# A nanobody against the strand face of a Nudix hydrolase domain-containing protein

This site posed a problem of mixed chemistry. Its strands exposed methionine, isoleucine and aromatic side chains among lysines and acidic residues, so a binder had to cover greasy patches while accommodating charges of both signs. The target was a Nudix hydrolase domain-containing protein from a Flavobacteriales bacterium, possibly a single domain of it, and the binder was a nanobody. All structures and binding outcomes here were computed, and none was measured.

Target sequence: MRKDIHIPKVEGVSMAVVKETDNVDAEWGVYLINHKTVELKNIIVASKGYGNINDEEIKTSTLRHFHDEVGANSFQKIEKIMPDVFGLNNEYMLTFYIDGVIHDRKYIFVPDSVLEDNLIQIPLVERPGILIR

Starting nanobody: QVQLQESGGGLEQPGGSLRLSCATSGVDFDILGQGWYRQAPGKQRELVATFVTDDKTIYADFVEGRFTISRDNAKNTVYLQMNGLRPEDTAVYYCHALIDWIVTEDFGFYWGQGTQVTVSS

The predicted pose of the binder on its target:
């Protein structure tokens, strides 16, 4: 919060951690969800995990993802995510453009927020998951 | 602790050229993306050109091949070569960067203060 951040408010664009199959060893994915009636262009996502597990500080590598567009009322899988990291802060930095205007937003899945008891049906994706609106 | 400083703006004639520079100062960071935006009076700030990965750049359609973004990673500096300038290119040009701090855990977004480009008619 000491960095100078001039970000327009981002509404109608969510991130979710989604359980992709029904079995006990299901794979999980991180999804960008566009609830708007307009498409998003030139989507850039940077992601990293950080925090403490068993009193050890952990920081994952930073990953970068690019997508040309995500249509209105649509979604895009960004990356696979392993349960091993659910105990970390999993930070996603999103940038996209609407009509050439840049939009930036951070999404943070806080430690242990991805729990079976917290799963909901994720809009549009229609799979169980954890949503940050 | 990071500052972006634009330079190289000025007054030019139509068809002229300018080269903008954006130097990033600070320590212990990686630049994940950096580029140029412009804002004319009464308009929203719009993309001109940006690096989105090491190998990928995006140009706005109005650039029409006239501008070229480049960088010198040793100097933490990104450039915009502007050729074939037109009166409608008149705007304040801003540098924007996405920063990954090596020491801290956060990402950060940064804007420069802008440099004026004016193309006379």
């Amino acid at each position: 919060m000491r960095k100078d951040i001039h970000i327009p408010k981002v509404e109608g664009v969510s991130m979710a951690v989604v359980k992709e199959t029904d079995n006990v060893d299901a794979e999980w994915g991180v999804y960008l969800i566009n609830h708007k009636t307009v498409e998003l262009k030139n989507i850039i996502v940077a992601s990293k995990g950080y925090g403490n597990i068993n009193d050890e500080e952990i920081k994952t590598s930073t990953l970068r993802h690019f997508h040309d567009e995500v249509g209105a009322n649509s979604f895009q899988k960004i990356e696979k995510i392993m349960p091993d990291v659910f105990g970390l802060n999993n930070e996603y930095m999103l940038t996209f453009y609407i009509d050439g205007v840049i939009h930036d937003r951070k999404y943070i899945f806080v430690p242990d927020s991805v729990l079976e008891d917290n799963l909901i049906q994720i809009p549009l994706v229609e799979r169980p998951g954890i949503l940050i609106r | 602790q990071v500052q972006l400083q634009e330079s190289g703006g000025g007054l030019e004639q139509p068809g002229g050229s300018l080269r903008l520079s954006c130097a990033t100062s600070g320590v212990d960071f990686d630049i994940l993306g950096q580029g140029w935006y412009r804002q004319a009076p009464g308009k929203q700030r719009e993309l001109v050109a940006t690096f989105v990965t090491d190998d990928k750049t995006i140009y706005a359609d109005f650039v029409e091949g006239r501008f070229t973004i480049s960088r010198d990673n040793a100097k933490n500096t990104v450039y915009l070569q502007m050729n074939g300038l037109r009166p409608e290119d008149t705007a304040v040009y801003y540098c924007h960067a996405l920063i990954d701090w090596i020491v801290t855990e956060d990402f950060g977004f940064y804007w420069g203060q802008g440099t004026q480009v004016t193309v006379s008619s």

Numbering runs sequentially along each chain, without an antibody scheme. Each variant edited the best nanobody so far, the parent, and was compared with it.

## CDR3 and the target's lysines

The first edit was aspartate 106 to glycine, in CDR3. The aspartate made a backbone hydrogen bond to target Lys48, while its carboxylate lay near target Glu91. The predicted effect was positive, and this variant became the parent. Glycine kept the bond, and binder Trp101 gained a backbone bond to the same lysine, although binder Asp54 lost its salt bridge to target Arg64. Relief of repulsion between the acids was the likely benefit.

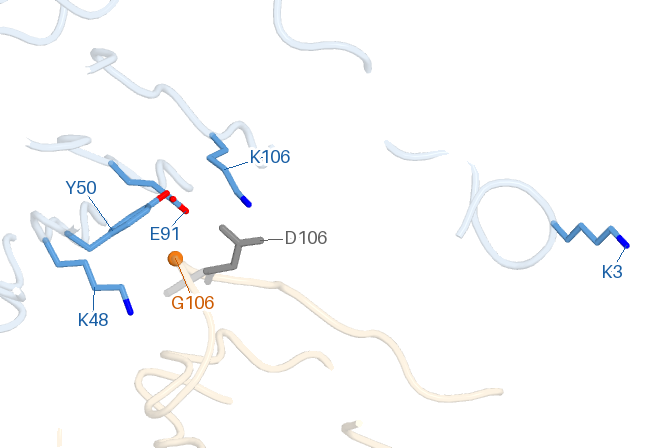
Aspartate 106 to glycine, with the old side chain gray, the new residue orange, and target residues including Lys48, Glu91 and Lys106 blue. The close-ups each come from a single predicted structure, whose polar contacts are dashed; the text follows the consensus of the predictions, so the two can differ.

Next came isoleucine 102 to glutamine together with glutamate 105 to phenylalanine. The isoleucine bonded through its backbone to target Lys59, and the glutamate lay against target Tyr50. The pair was predicted to be beneficial, and both edits were carried forward. Glutamine added a further hydrogen bond to Lys59, while phenylalanine spread across target Tyr50, Glu57 and Lys59. A ring plausibly suited the tyrosine and those long side chains better than an acid did, but neither edit was tested alone.

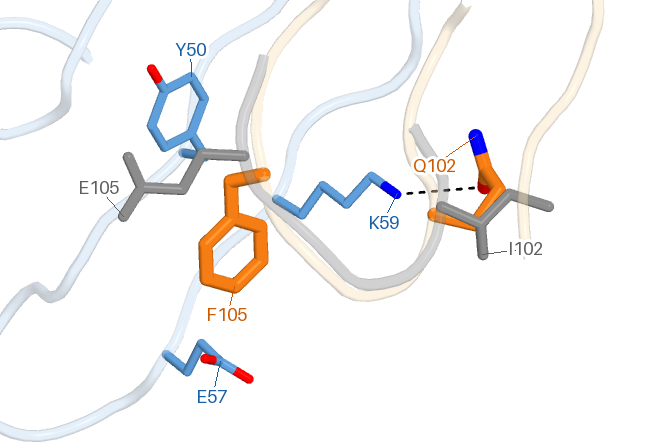
Isoleucine 102 to glutamine and glutamate 105 to phenylalanine, with target Tyr50, Glu57 and Lys59.

## CDR2 at the target's Ile44 and Phe66

In CDR2, the edit valine 52 to alanine shortened a side chain that rested on target Ile44 and Phe66. It was predicted to be neutral, and the parent stayed. Alanine reached only Ile44, which suggested that this position's contact with Phe66 was dispensable.

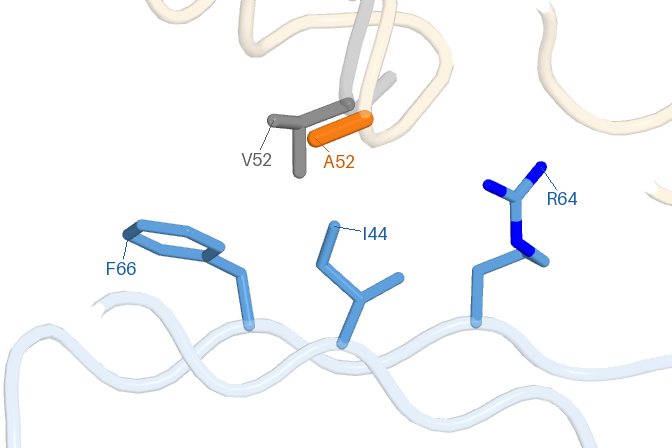
Valine 52 to alanine, with target Ile44, Arg64 and Phe66.

Valine 52 to proline probed the same hydrophobic patch and was predicted to be damaging. Proline still touched both target residues, though framework Arg45 of the binder lost contact with target Ile7. Since alanine had been tolerated with less contact, the cost probably came from proline's constrained backbone and missing amide hydrogen.

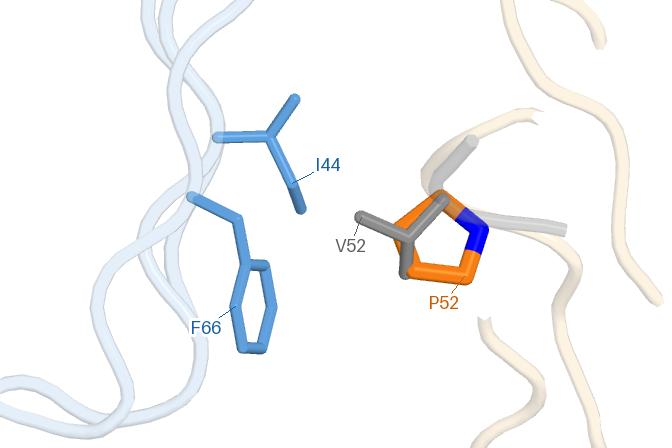
Valine 52 to proline, with target Ile44 and Phe66.

## CDR3 between the target's Lys48 and Met93

Tryptophan 101 to isoleucine altered the CDR3 residue whose backbone bonded to target Lys48. The predicted effect was negative. Isoleucine only grazed the lysine, and binder Asp100 no longer packed against target Thr62. A beta-branched side chain may have shifted this stretch of loop out of its bonding position.

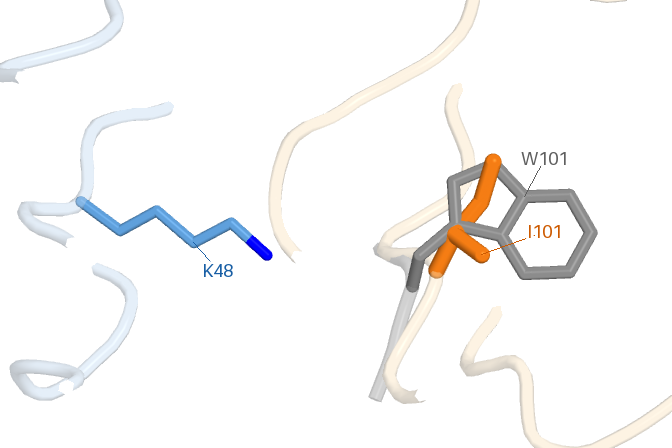
Tryptophan 101 to isoleucine, with target Lys48.

One variant combined valine 52 to isoleucine with phenylalanine 107 to valine. Besides the valine's contacts with target Ile44 and Phe66, this involved a broad CDR3 footprint: the phenylalanine covered target Ala46, Ser47, Lys48, Thr62, Glu91 and Met93, and its backbone bonded to target Glu91 and Lys106. The combination was predicted to be severely deleterious, and no reliable binding arrangement emerged. A short valine at 107 might have left that surface unfilled, but the edit at 52 could also have contributed.

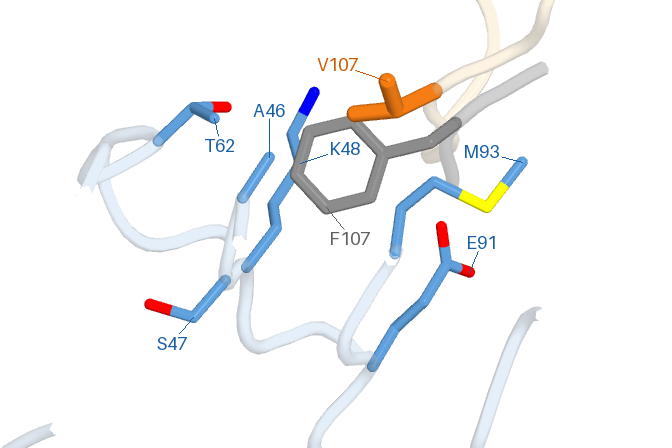
Phenylalanine 107 to valine, with target Ala46, Lys48, Glu91 and Met93.

Leucine 98 to phenylalanine enlarged a CDR3 side chain that sat on target Met93. This was predicted to be damaging. The ring reached target Ala46 too, and binder Phe109 met target Thr95, but binder Leu32, Arg45 and His96 lost their packing against target Thr62, Ile7 and Ile102, respectively. The added bulk seemed to buy local contact at the expense of the wider fit.

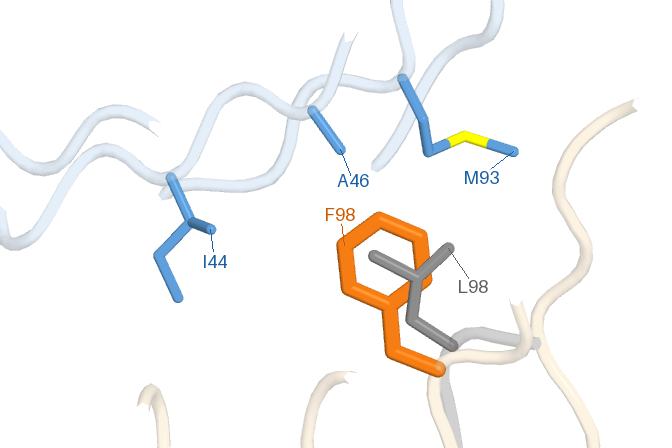
Leucine 98 to phenylalanine, with target Ile44, Ala46 and Met93.

## The surfaces around the target's Tyr97 and Met93

Threonine 50 to alanine trimmed a CDR2 residue that only brushed target Tyr97. Its predicted effect was negative. Alanine was equally peripheral, binder Ile58 now leaned on Tyr97, and binder Arg45 left target Ile7. These contacts offered no clear explanation, though the threonine may have supported the nanobody's own structure.

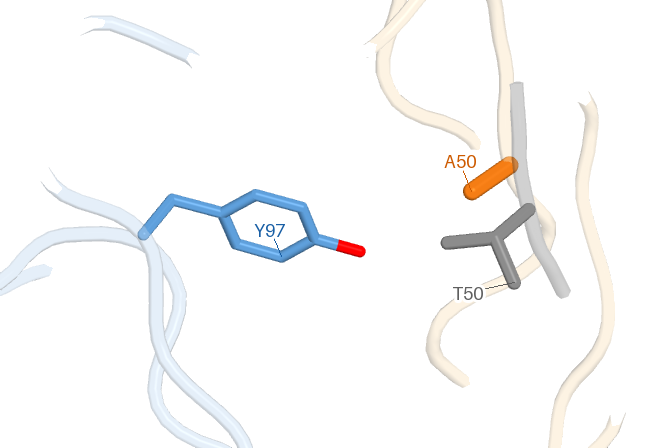
Threonine 50 to alanine, with target Tyr97.

Glycine 108 to leucine added a side chain where CDR3 had scarcely met target Met93. The edit was predicted to be strongly deleterious. Leucine made only glancing contact with target Met93 and Lys106. Binder Asp100 gained a salt bridge to target Lys59, but binder Arg45, Val52 and His96 all lost packing. The loop probably needed glycine's small size or backbone freedom.

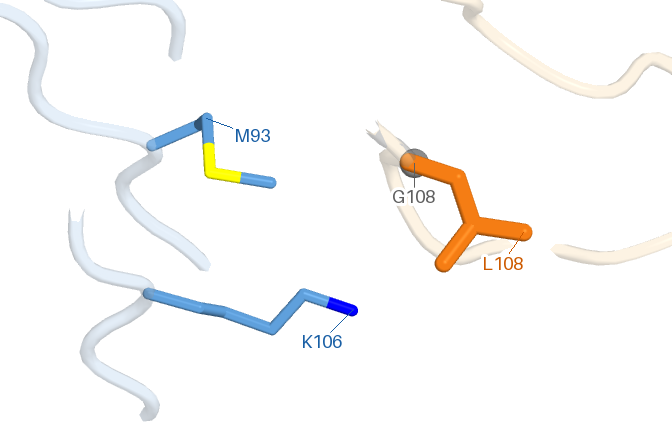
Glycine 108 to leucine, with target Met93 and Lys106.

Leucine 98 to phenylalanine returned alongside phenylalanine 107 to proline, changing two residues that shared target Met93. The predicted effect was strongly negative, with no dependable model of the complex. The edit at 98 had already been unfavorable alone. Proline probably added to the harm, since it could neither donate a backbone hydrogen bond nor span the phenylalanine's footprint.

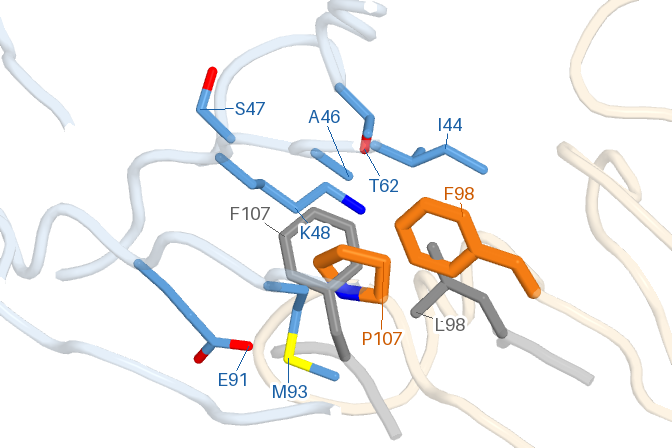
Leucine 98 to phenylalanine and phenylalanine 107 to proline, with target Ala46, Lys48, Glu91 and Met93.

Phenylalanine 109 to serine removed a CDR3 ring that lay over target Met93 and Asp104. It was predicted to be tolerated, without displacing the parent. Serine hydrogen-bonded to Asp104, perhaps offsetting the ring's loss. Binder Arg45, Val52 and His96 lost the same packing as with leucine at 108, so those losses alone could not explain that earlier penalty.

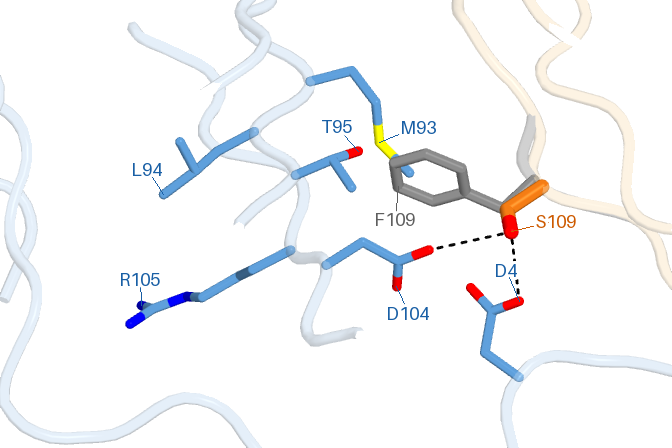
Phenylalanine 109 to serine, with target Met93, Thr95, Asp104 and Arg105.

Another variant paired lysine 56 to tyrosine with glycine 106 to phenylalanine. The CDR2 lysine rested on target Phe66, and the glycine bonded to target Lys48. Together the edits were predicted to be highly damaging. Both interactions survived, but binder His96 lost its packing on target Ile102 and its hydrogen bond to target Asp104, while binder Arg45 left target Ile7. A ring at 106 may have distorted CDR3, although the tyrosine could not be excluded as a cause.

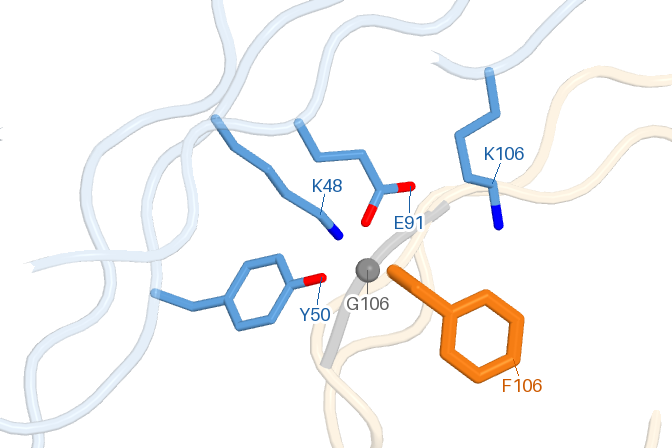
Glycine 106 to phenylalanine, with target Lys48, Tyr50, Glu91 and Lys106.

Glycine 108 to arginine introduced a charge at the marginal contact with target Met93. A large negative effect was predicted. Arginine lay near the like-charged target Lys106, binder Trp101 lost its bond to target Lys48, and binder Arg45 and His96 lost packing. Repulsion may have contributed, but uncharged leucine had also fared badly, pointing to the loss of glycine as the common cause.

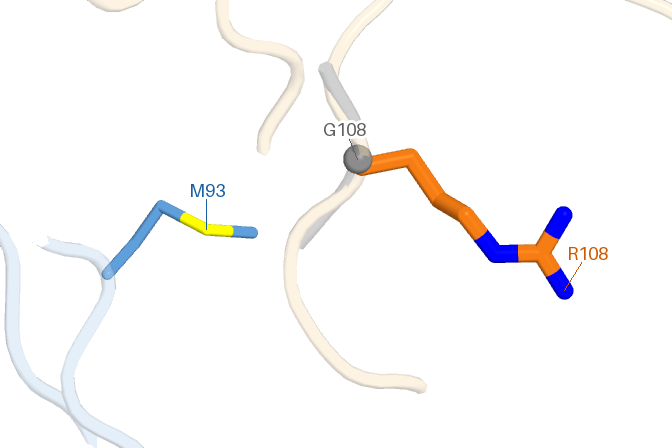
Glycine 108 to arginine, with target Met93.

In CDR2, isoleucine 58 to tyrosine replaced a side chain nestled against target Asn42. This was predicted to be severely damaging, and the nanobody could not be placed with confidence. There were thus no new contacts to interpret, though the longer, rigid tyrosine may simply have lacked room.

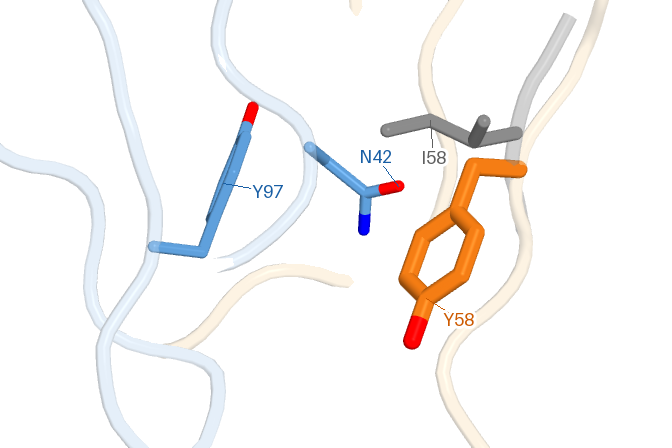
Isoleucine 58 to tyrosine, with target Asn42 and Tyr97.

## Contacts with the target's Ala46, Arg64 and Lys59

Phenylalanine 107 to methionine changed the residue spanning target Ala46, Ser47, Lys48, Thr62, Glu91 and Met93. The edit was predicted to be advantageous, and the variant became the parent. Methionine kept the backbone bonds to target Glu91 and Lys106 and all the packing except Thr62, while binder Gln102 lost its extra bond to target Lys59. With no contact gained, the benefit may have come from a long, flexible chain settling more easily than a ring. Valine and proline would have lacked that reach.

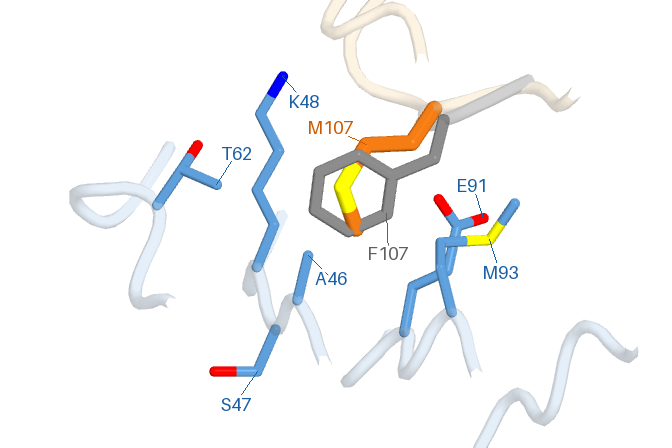
Phenylalanine 107 to methionine, with target Ala46, Lys48, Thr62, Glu91 and Met93.

Aspartate 54 to tyrosine changed a CDR2 residue that by then only skimmed target Arg64. The predicted effect was negligible, and the parent was retained. Tyrosine was just as distant, and with the original salt bridge already gone there was apparently little to lose.

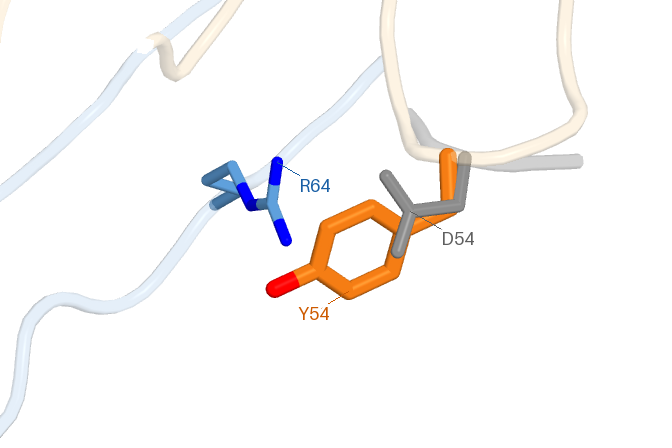
Aspartate 54 to tyrosine, with target Arg64.

Glutamine 102 to tryptophan altered a residue that held target Lys59 through its backbone. It was predicted to be neutral and was not kept. Tryptophan preserved that bond, suggesting that the side chain mattered little in this parent.

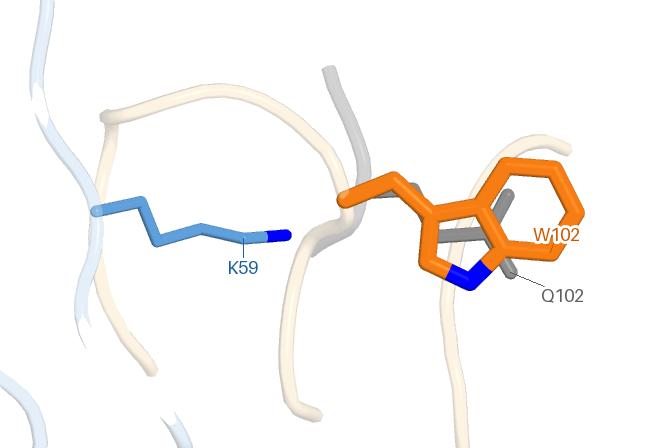
Glutamine 102 to tryptophan, with target Lys59.

## What the site favored

The best design carried Gln102, Phe105, Gly106 and Met107, all in CDR3. It was predicted to bind far better than the starting nanobody, with a confidently modelled interface.

Final nanobody: QVQLQESGGGLEQPGGSLRLSCATSGVDFDILGQGWYRQAPGKQRELVATFVTDDKTIYADFVEGRFTISRDNAKNTVYLQMNGLRPEDTAVYYCHALIDWQVTFGMGFYWGQGTQVTVSS

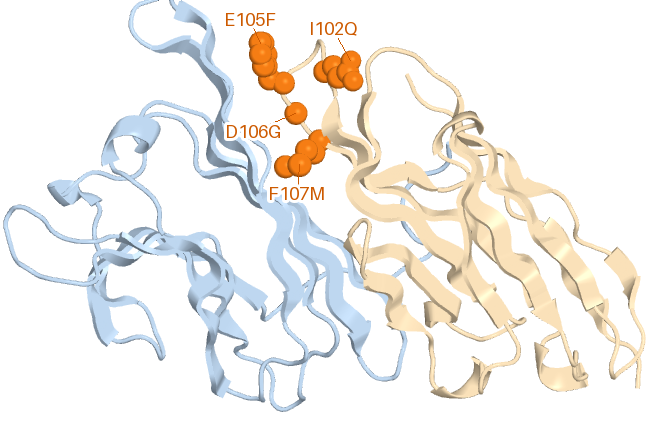
The final complex, with the target pale blue, the binder pale orange, and side chains that differ from the start as orange spheres.

The predictions favored a CDR3 that combined hydrophobic cover with backbone hydrogen bonds to the target's lysines. At binder position 107 they preferred a long, flexible, nonpolar side chain over target Ala46 and Met93, flanked by glycines at 106 and 108. They also favored leucine at 98, tryptophan at 101 and, on the evidence of a paired edit, an aromatic ring at 105 against target Tyr50. In CDR2 they favored keeping Thr50 and Ile58. The final model also relied on unedited contacts, including binder Asp100 with target Lys48, binder His96 with target Asp104, and framework Tyr37 and Leu47 with target Tyr97.

Binder positions 52, 54, 102 and 109 each accepted a substitution with little predicted change. The predictions argued against an acid at 106 beside target Glu91, proline at 52, and extra bulk at 58, 98 or 108.